The starting design was a 63-residue minibinder with three helices, two of which lay across the strands of its target, a nuclear transport factor 2 family protein from Cytophagales.

Target sequence: MKHSVLLLPAGPRLAGPRLAGMVLAGLLTACVPTGPADLEAVQQQNIRVVRQLEAGLNRQDWAGVARLYAERVRYKGPHTRYREVEQTPGQVVAAYRGYHLEITQLYAAYEHHVVVEGQLSHGPPQPVCLIYTIENGRITRQFTY

Starting binder: NREIRDIFRLLLKLAESMPPEEMRRIARQVRENLRRHGGVRSPEDARLLDEKYARLIAVIDRQ

Here is the predicted structure of the unmutated complex.
């Protein structure tokens, strides 16, 4: 039920008071400034990265998962005993083999962050909170709580 | 502890615009993980975590 309220896609609408259906996202990208429409488009792109990660993990598309990461990732999770360790995409993929992720809530914030609540399972599901930093469409930080 | 400061700075920013009950849940999860898994390594870390958590909850409650 709970959805990323901050993430009303501008899909058919303006982020303004009315979303009469015509379409709002990315409208001023040609000007390069970070305005509300540009921010929403970047947030939607970041959400797509995280949704692609969920899907890739769950269908074991390890090459696809690896492509979602930057060459160097600040990583914290169970296999690093929750210590921050720099990792490559291959190391992150190796840690995730045999795991499944179900996202129950997803929140984009500012230009670079996505917060996930969900269940991470390799056997019994465990509740987790994951916090991603995403730059230029690639995950540069992933911290598991 | 830099991690405690950095994560609560982000959570505090998120609290400005996200639903309060979700933020409380996220804050609890982060705090419990830090306590359980070595993010709190000294009494000073414990006091910092308590301070940052209490401030975040106060901000959430004022919404």
């Amino acid at each position: 039920m709970k959805h990323s309220v901050l993430l009303l896609p501008a899909g058919p609408r303006l982020a303004g008071p009315r979303l009469a259906g015509m379409v709002l996202a990315g409208l001023l990208t040609a000007c390069v400034p970070t305005g509300p429409a540009d921010l929403e488009a970047v947030q939607q792109q970041n959400i797509r990265v995280v949704r692609q990660l969920e899907a890739g993990l769950n269908r074991q598309d390890w090459a696809g998962v690896a492509r979602l990461y930057a060459e160097r990732v600040r990583y914290k999770g169970p296999h690093t005993r929750y210590r921050e360790v720099e990792q490559t995409p291959g190391q992150v993929v190796a840690a995730y083999r045999g795991y499944h992720l179900e996202i129950t809530q997803l929140y984009a914030a500012y230009e670079h962050h996505v917060v996930v609540e969900g269940q991470l399972s390799h056997g019994p599901p465990q509740p987790v909170c994951l916090i991603y930093t995403i730059e230029n469409g690639r995950i540069t930080r992933q911290f598991t709580y | 502890n830099r991690e405690i400061r950095d994560i609560f700075r982000l959570l505090l920013k998120l609290a400005e615009s996200m639903p309060p009950e979700e933020m409380r849940r996220i804050a609890r999860q982060v705090r419990e993980n830090l306590r359980r898994h070595g993010g709190v390594r000294s009494p000073e870390d414990a006091r910092l975590l308590d301070e940052k958590y209490a401030r975040l909850i106060a901000v959430i409650d004022r919404q």

All structures and binding effects described here are computational estimates that only experiments could confirm.

On the binder's first helix, E3 formed a salt bridge with target K76, while I7, L10 and L14 supplied hydrophobic packing. On the second, R25 paired with target E117, and Q29, V30, N33 and L34 gathered around target Y145. Each mutant was made from the best design so far and compared with it, and every swap was in the binder.

The first mutant, E16->R + R25->F, was predicted to bind far worse. Binder E16 had only grazed target Y110, whereas R25 had made a salt bridge to target E117 that phenylalanine cannot form. Losing that pair was a plausible cause, though the model could not place the mutant reliably.

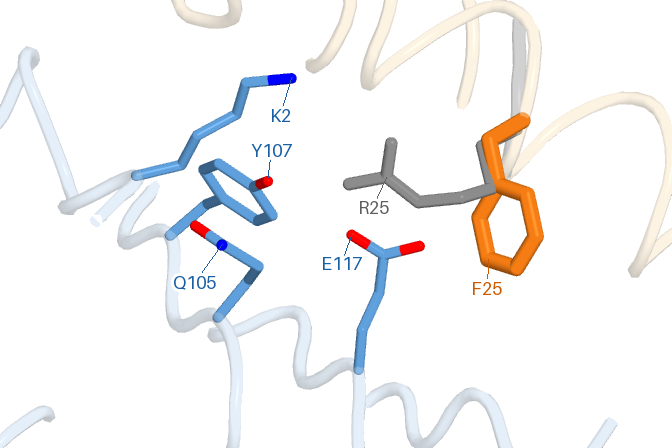
R25->F overlaid on the earlier pose, with the old side chain gray, the new one orange, and target residues including Y107 and E117 blue. Only one of the repeated predictions is pictured each time, with dashes for its possible hydrogen bonds; the text counts only contacts that most of the models share.

R25->I + Q29->A brought a large predicted loss, with no dependable binding position. Isoleucine removed the charge facing target E117, and alanine removed the amide that had hydrogen-bonded to the target backbone at P127 and Y145. Either could have been responsible.

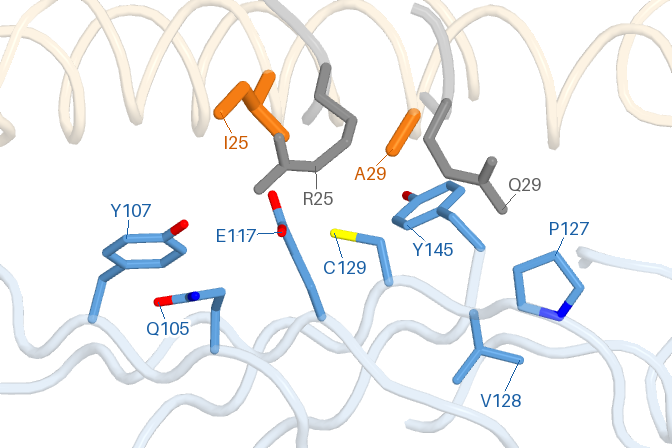
R25->I and Q29->A beside target E117, P127 and Y145.

The calculation strongly disfavored E3->D + R25->E and left its placement uncertain. Aspartate shortened the acid facing target K76, while glutamate put a negative charge opposite target E117, presumably turning attraction into repulsion.

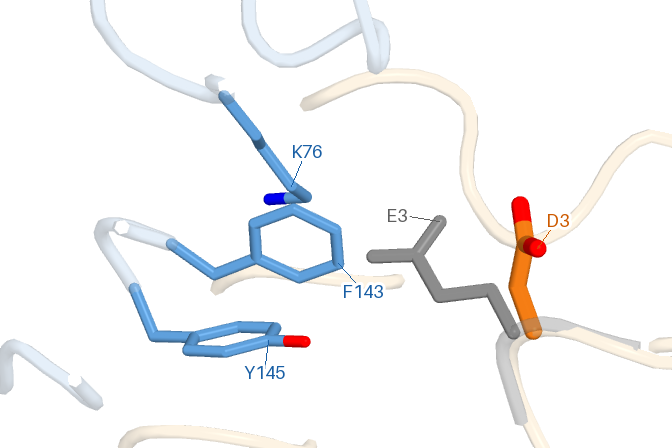
E3->D on the earlier pose, near target K76, F143 and Y145.

E21->Y + N33->S left predicted binding about the same, and neither swap was kept. Binder position 21, on the second helix, had no lasting target contact in either form. Serine at 33 still touched target Y145 but gave up the hydrogen bond to K76 and the packing against Y82, suggesting that those were dispensable.

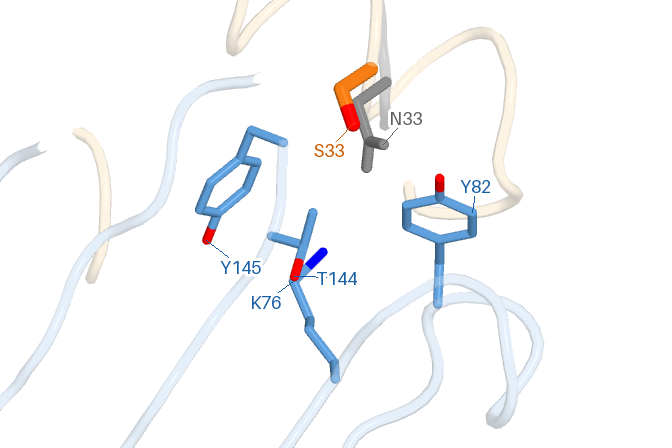
N33->S among target K76, Y82 and Y145.

With I7->L + R25->L, the design was much less likely to bind, by the model. Binder I7 had rested against target I131 and Y145, and leucine preserved its greasy character in a different shape. At 25, leucine again left target E117 without its partner. No reliable complex emerged to show which mattered more.

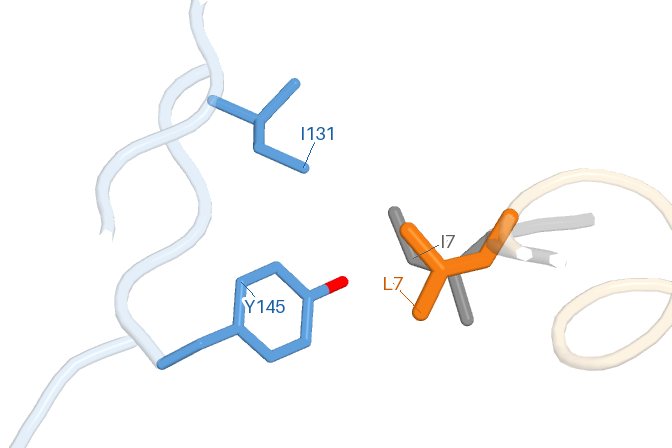
I7->L next to target I131 and Y145.

Q29->F + L34->W was predicted to weaken binding greatly. Both rings on the second helix found company, F29 along target P127, V128, C129 and Y145, and W34 reaching beyond Y145 to K76 and Y82. Binder N33 also traded its contact with target Y82 for a hydrogen bond to the Y145 backbone. The added packing may not have repaid the loss of the glutamine's hydrogen bonds.

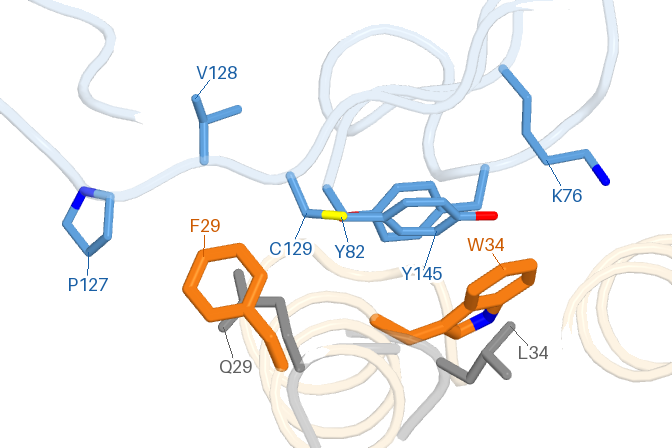
Q29->F and L34->W with target K76, Y82, P127, C129 and Y145.

For L10->T + R25->N, the predicted loss was large and the binding position unresolved. Threonine offered less hydrophobic surface where binder L10 had met target H113. Asparagine, though polar, had neither the length nor the charge of the arginine that had reached target E117.

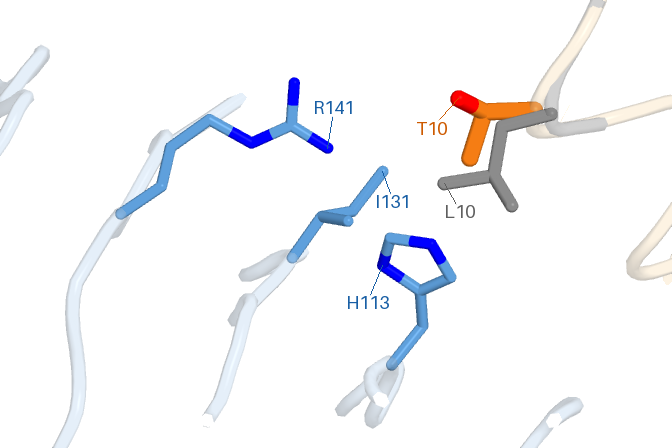
L10->T on the earlier pose, near target H113, I131 and R141.

E3->W + M18->R was heavily disfavored by the calculation. Tryptophan could not replace the salt bridge to target K76, and arginine put a charge in the loop where methionine had leaned on target Y107. Without a trustworthy structure, both remained suspects.

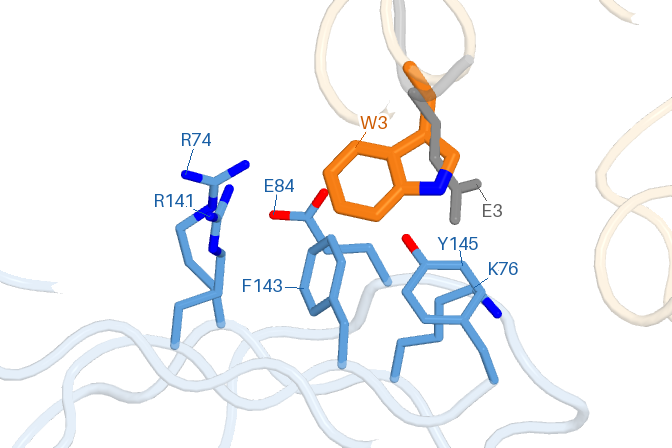
E3->W on the earlier pose, with target R74, K76, F143 and Y145.

N33->H + I57->M made no appreciable difference to predicted binding and was set aside. Histidine did the asparagine's job, hydrogen-bonding to target K76 and sitting against Y82 and Y145. Binder position 57, on the third helix, made no consistent target contact before or after.

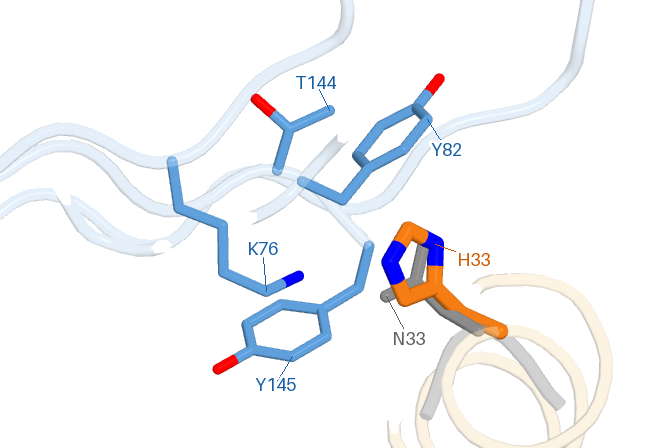
N33->H beside target K76, Y82 and Y145.

The mutant E3->F + L10->S was predicted to bind much worse and could not be placed with confidence. On the first helix, it removed both the acid paired with target K76 and the leucine lying against target H113. A hydrophobic ring facing a charge and a small polar group at a packing site could each have been a poor match.

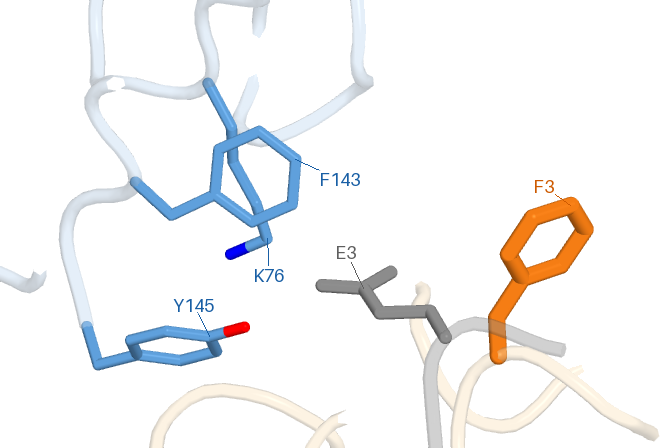
E3->F on the earlier pose, near target K76, F143 and Y145.

S17->N + Q29->V produced a steep predicted loss. The binder shifted, and N17, on the first helix, picked up a contact with target Y110. Valine at 29 only brushed target C129 and Y145, and its side chain could not hydrogen-bond to their stretch of the surface, another hint that the glutamine mattered.

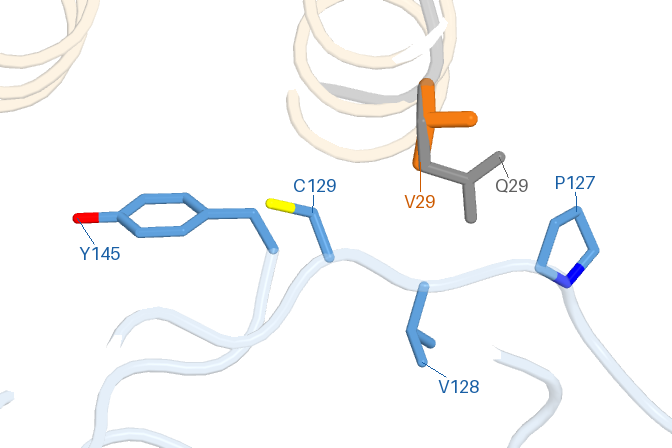
Q29->V near target P127, C129 and Y145, with the old binder overlaid on the new pose.

By the model, R2->N + N33->L was far less likely to bind. Removing binder R2 from beside the like-charged target R74 might have seemed helpful, and although leucine at 33 could not hydrogen-bond to target K76, serine had managed without that bond. No convincing complex formed, and the old contacts did not explain the result.

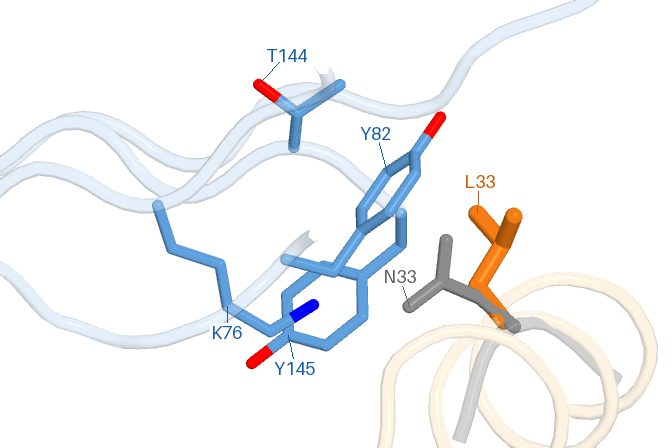
N33->L on the earlier pose, among target K76, Y82 and Y145.

E3->D + N33->H came out roughly even in the calculation, so the starting design stayed in place. Binder D3 kept the salt bridge to target K76, while losing its packing there and the hydrogen bond to Y145. H33 sat against target Y82 and Y145, this time without bonding to K76. Charge seemed to matter more than length at position 3, which pointed to R25->E as the likelier problem in the earlier aspartate mutant.

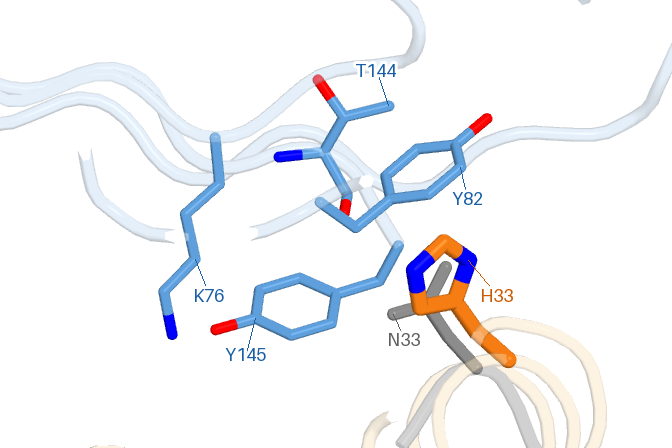
N33->H with target K76, Y82, T144 and Y145.

E22->N + N33->S was predicted to bind better and became the best design so far. Binder E22, on the second helix, had rested on target Y107, close to the negative charge of target E117. Neutral N22 only skimmed target Q105 and Y107. Binder S33 kept just the contact with target Y145, and E3 gained one with target F143. Since N33->S had appeared in a neutral mutant, relief of repulsion at 22 was a reasonable explanation, although that swap was never tested alone.

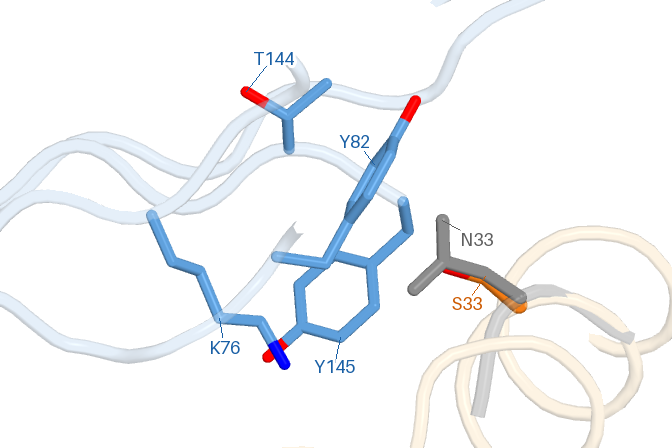
N33->S near target K76, Y82, T144 and Y145.

Adding I7->A + S17->A gave a predicted gain, and both swaps were carried forward. On the first helix, A7 scarcely reached target Y145, while A17 settled against target Y110, where serine had made no steady contact. Binder L14 gained packing with target H113, as did M18 with target V115, and the K13 backbone formed a hydrogen bond to target Y110, also seen in the starting design. Meanwhile, binder E3 lost its contacts with target F143 and Y145, and L10 lost one with target Y110. The alanines may have let the helix seat more comfortably, but their effects could not be separated.

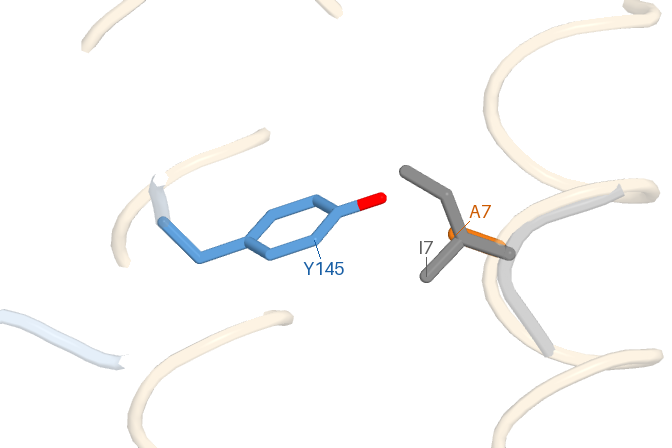
I7->A beside target Y145, with the old binder overlaid on the new pose.

A17->F + I26->W was predicted to weaken binding sharply. Binder F17 spread from target Y110 to L8, A109 and V115, and W26, on the second helix, added target L130 and I131 to the isoleucine's contacts with V115, E117 and C129. But the binder moved. Despite some new contacts elsewhere, E3 lost its salt bridge to target K76, and K13 lost its hold on target Y110. The extra bulk probably pushed the helices out of position.

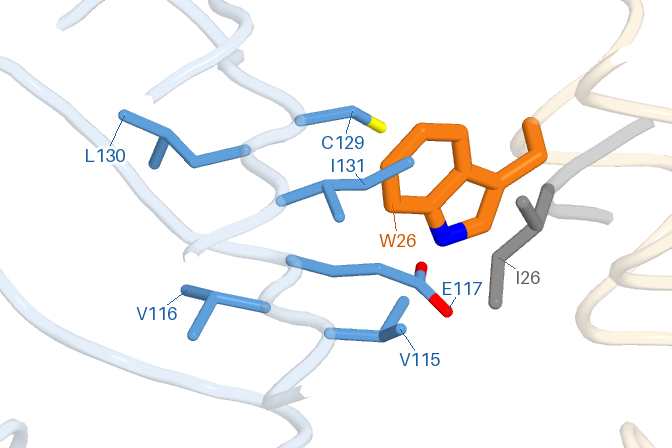
I26->W among target V115, E117, C129, L130 and I131.

K13->E + L14->E was strongly disfavored by the calculation. Binder E13 still touched target Y110 but lost the lysine's hydrogen bonds to Y110 and H113. E14 lay against target H113 and V115 as leucine had, likely at the cost of partly burying a charge. Binder A17 also came away from target Y110, and I26 from target V115 and C129.

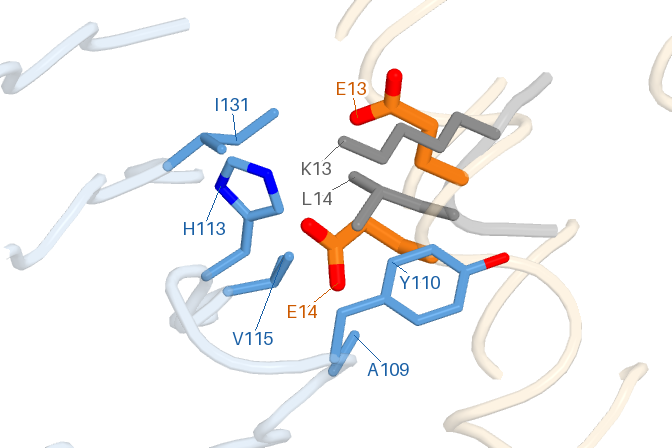
K13->E and L14->E near target Y110, H113 and V115.

The best design overall carried I7->A + S17->A + E22->N + N33->S. It was predicted to bind far better than the starting design, with a confidently modelled interface.

Final binder: NREIRDAFRLLLKLAEAMPPENMRRIARQVRESLRRHGGVRSPEDARLLDEKYARLIAVIDRQ

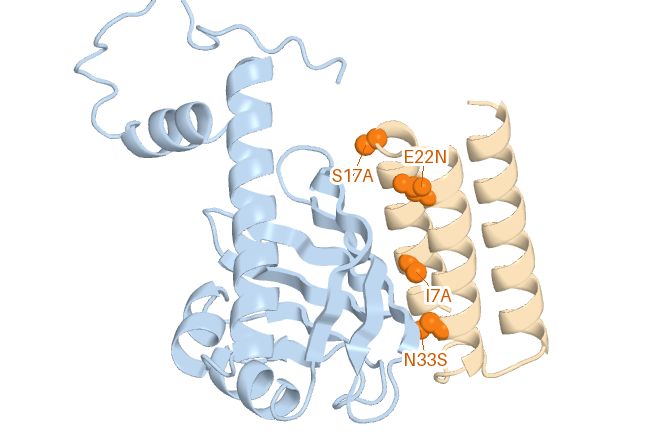
The whole final complex, with the target pale blue, the binder pale orange and the swapped side chains as orange spheres.

For this target, the predictions favored a hydrophobic core of moderate bulk held by well-placed polar groups. The binder's polar anchors appeared to be an acid at 3 for target K76, arginine at 25 for target E117, and glutamine at 29 for the target backbone at P127 and Y145, with lysine at 13 beside target Y110 and H113. Between them, binder L10, L14, M18, I26 and V30 covered the surface formed by target Y107, H113, V115, C129, I131 and Y145. The favored combination also had alanines at binder positions 7 and 17 and a neutral residue at 22, while 33 accepted asparagine, serine or histidine.

Because the swaps came in pairs, these single-position preferences remain inferences. The predictions argued against removing the charge at binder position 3 or 25, making 29 hydrophobic, putting small polar residues at 10, placing acids at 13 and 14 or near target E117, and crowding the interface with large aromatic rings, even when those rings touched more of the target.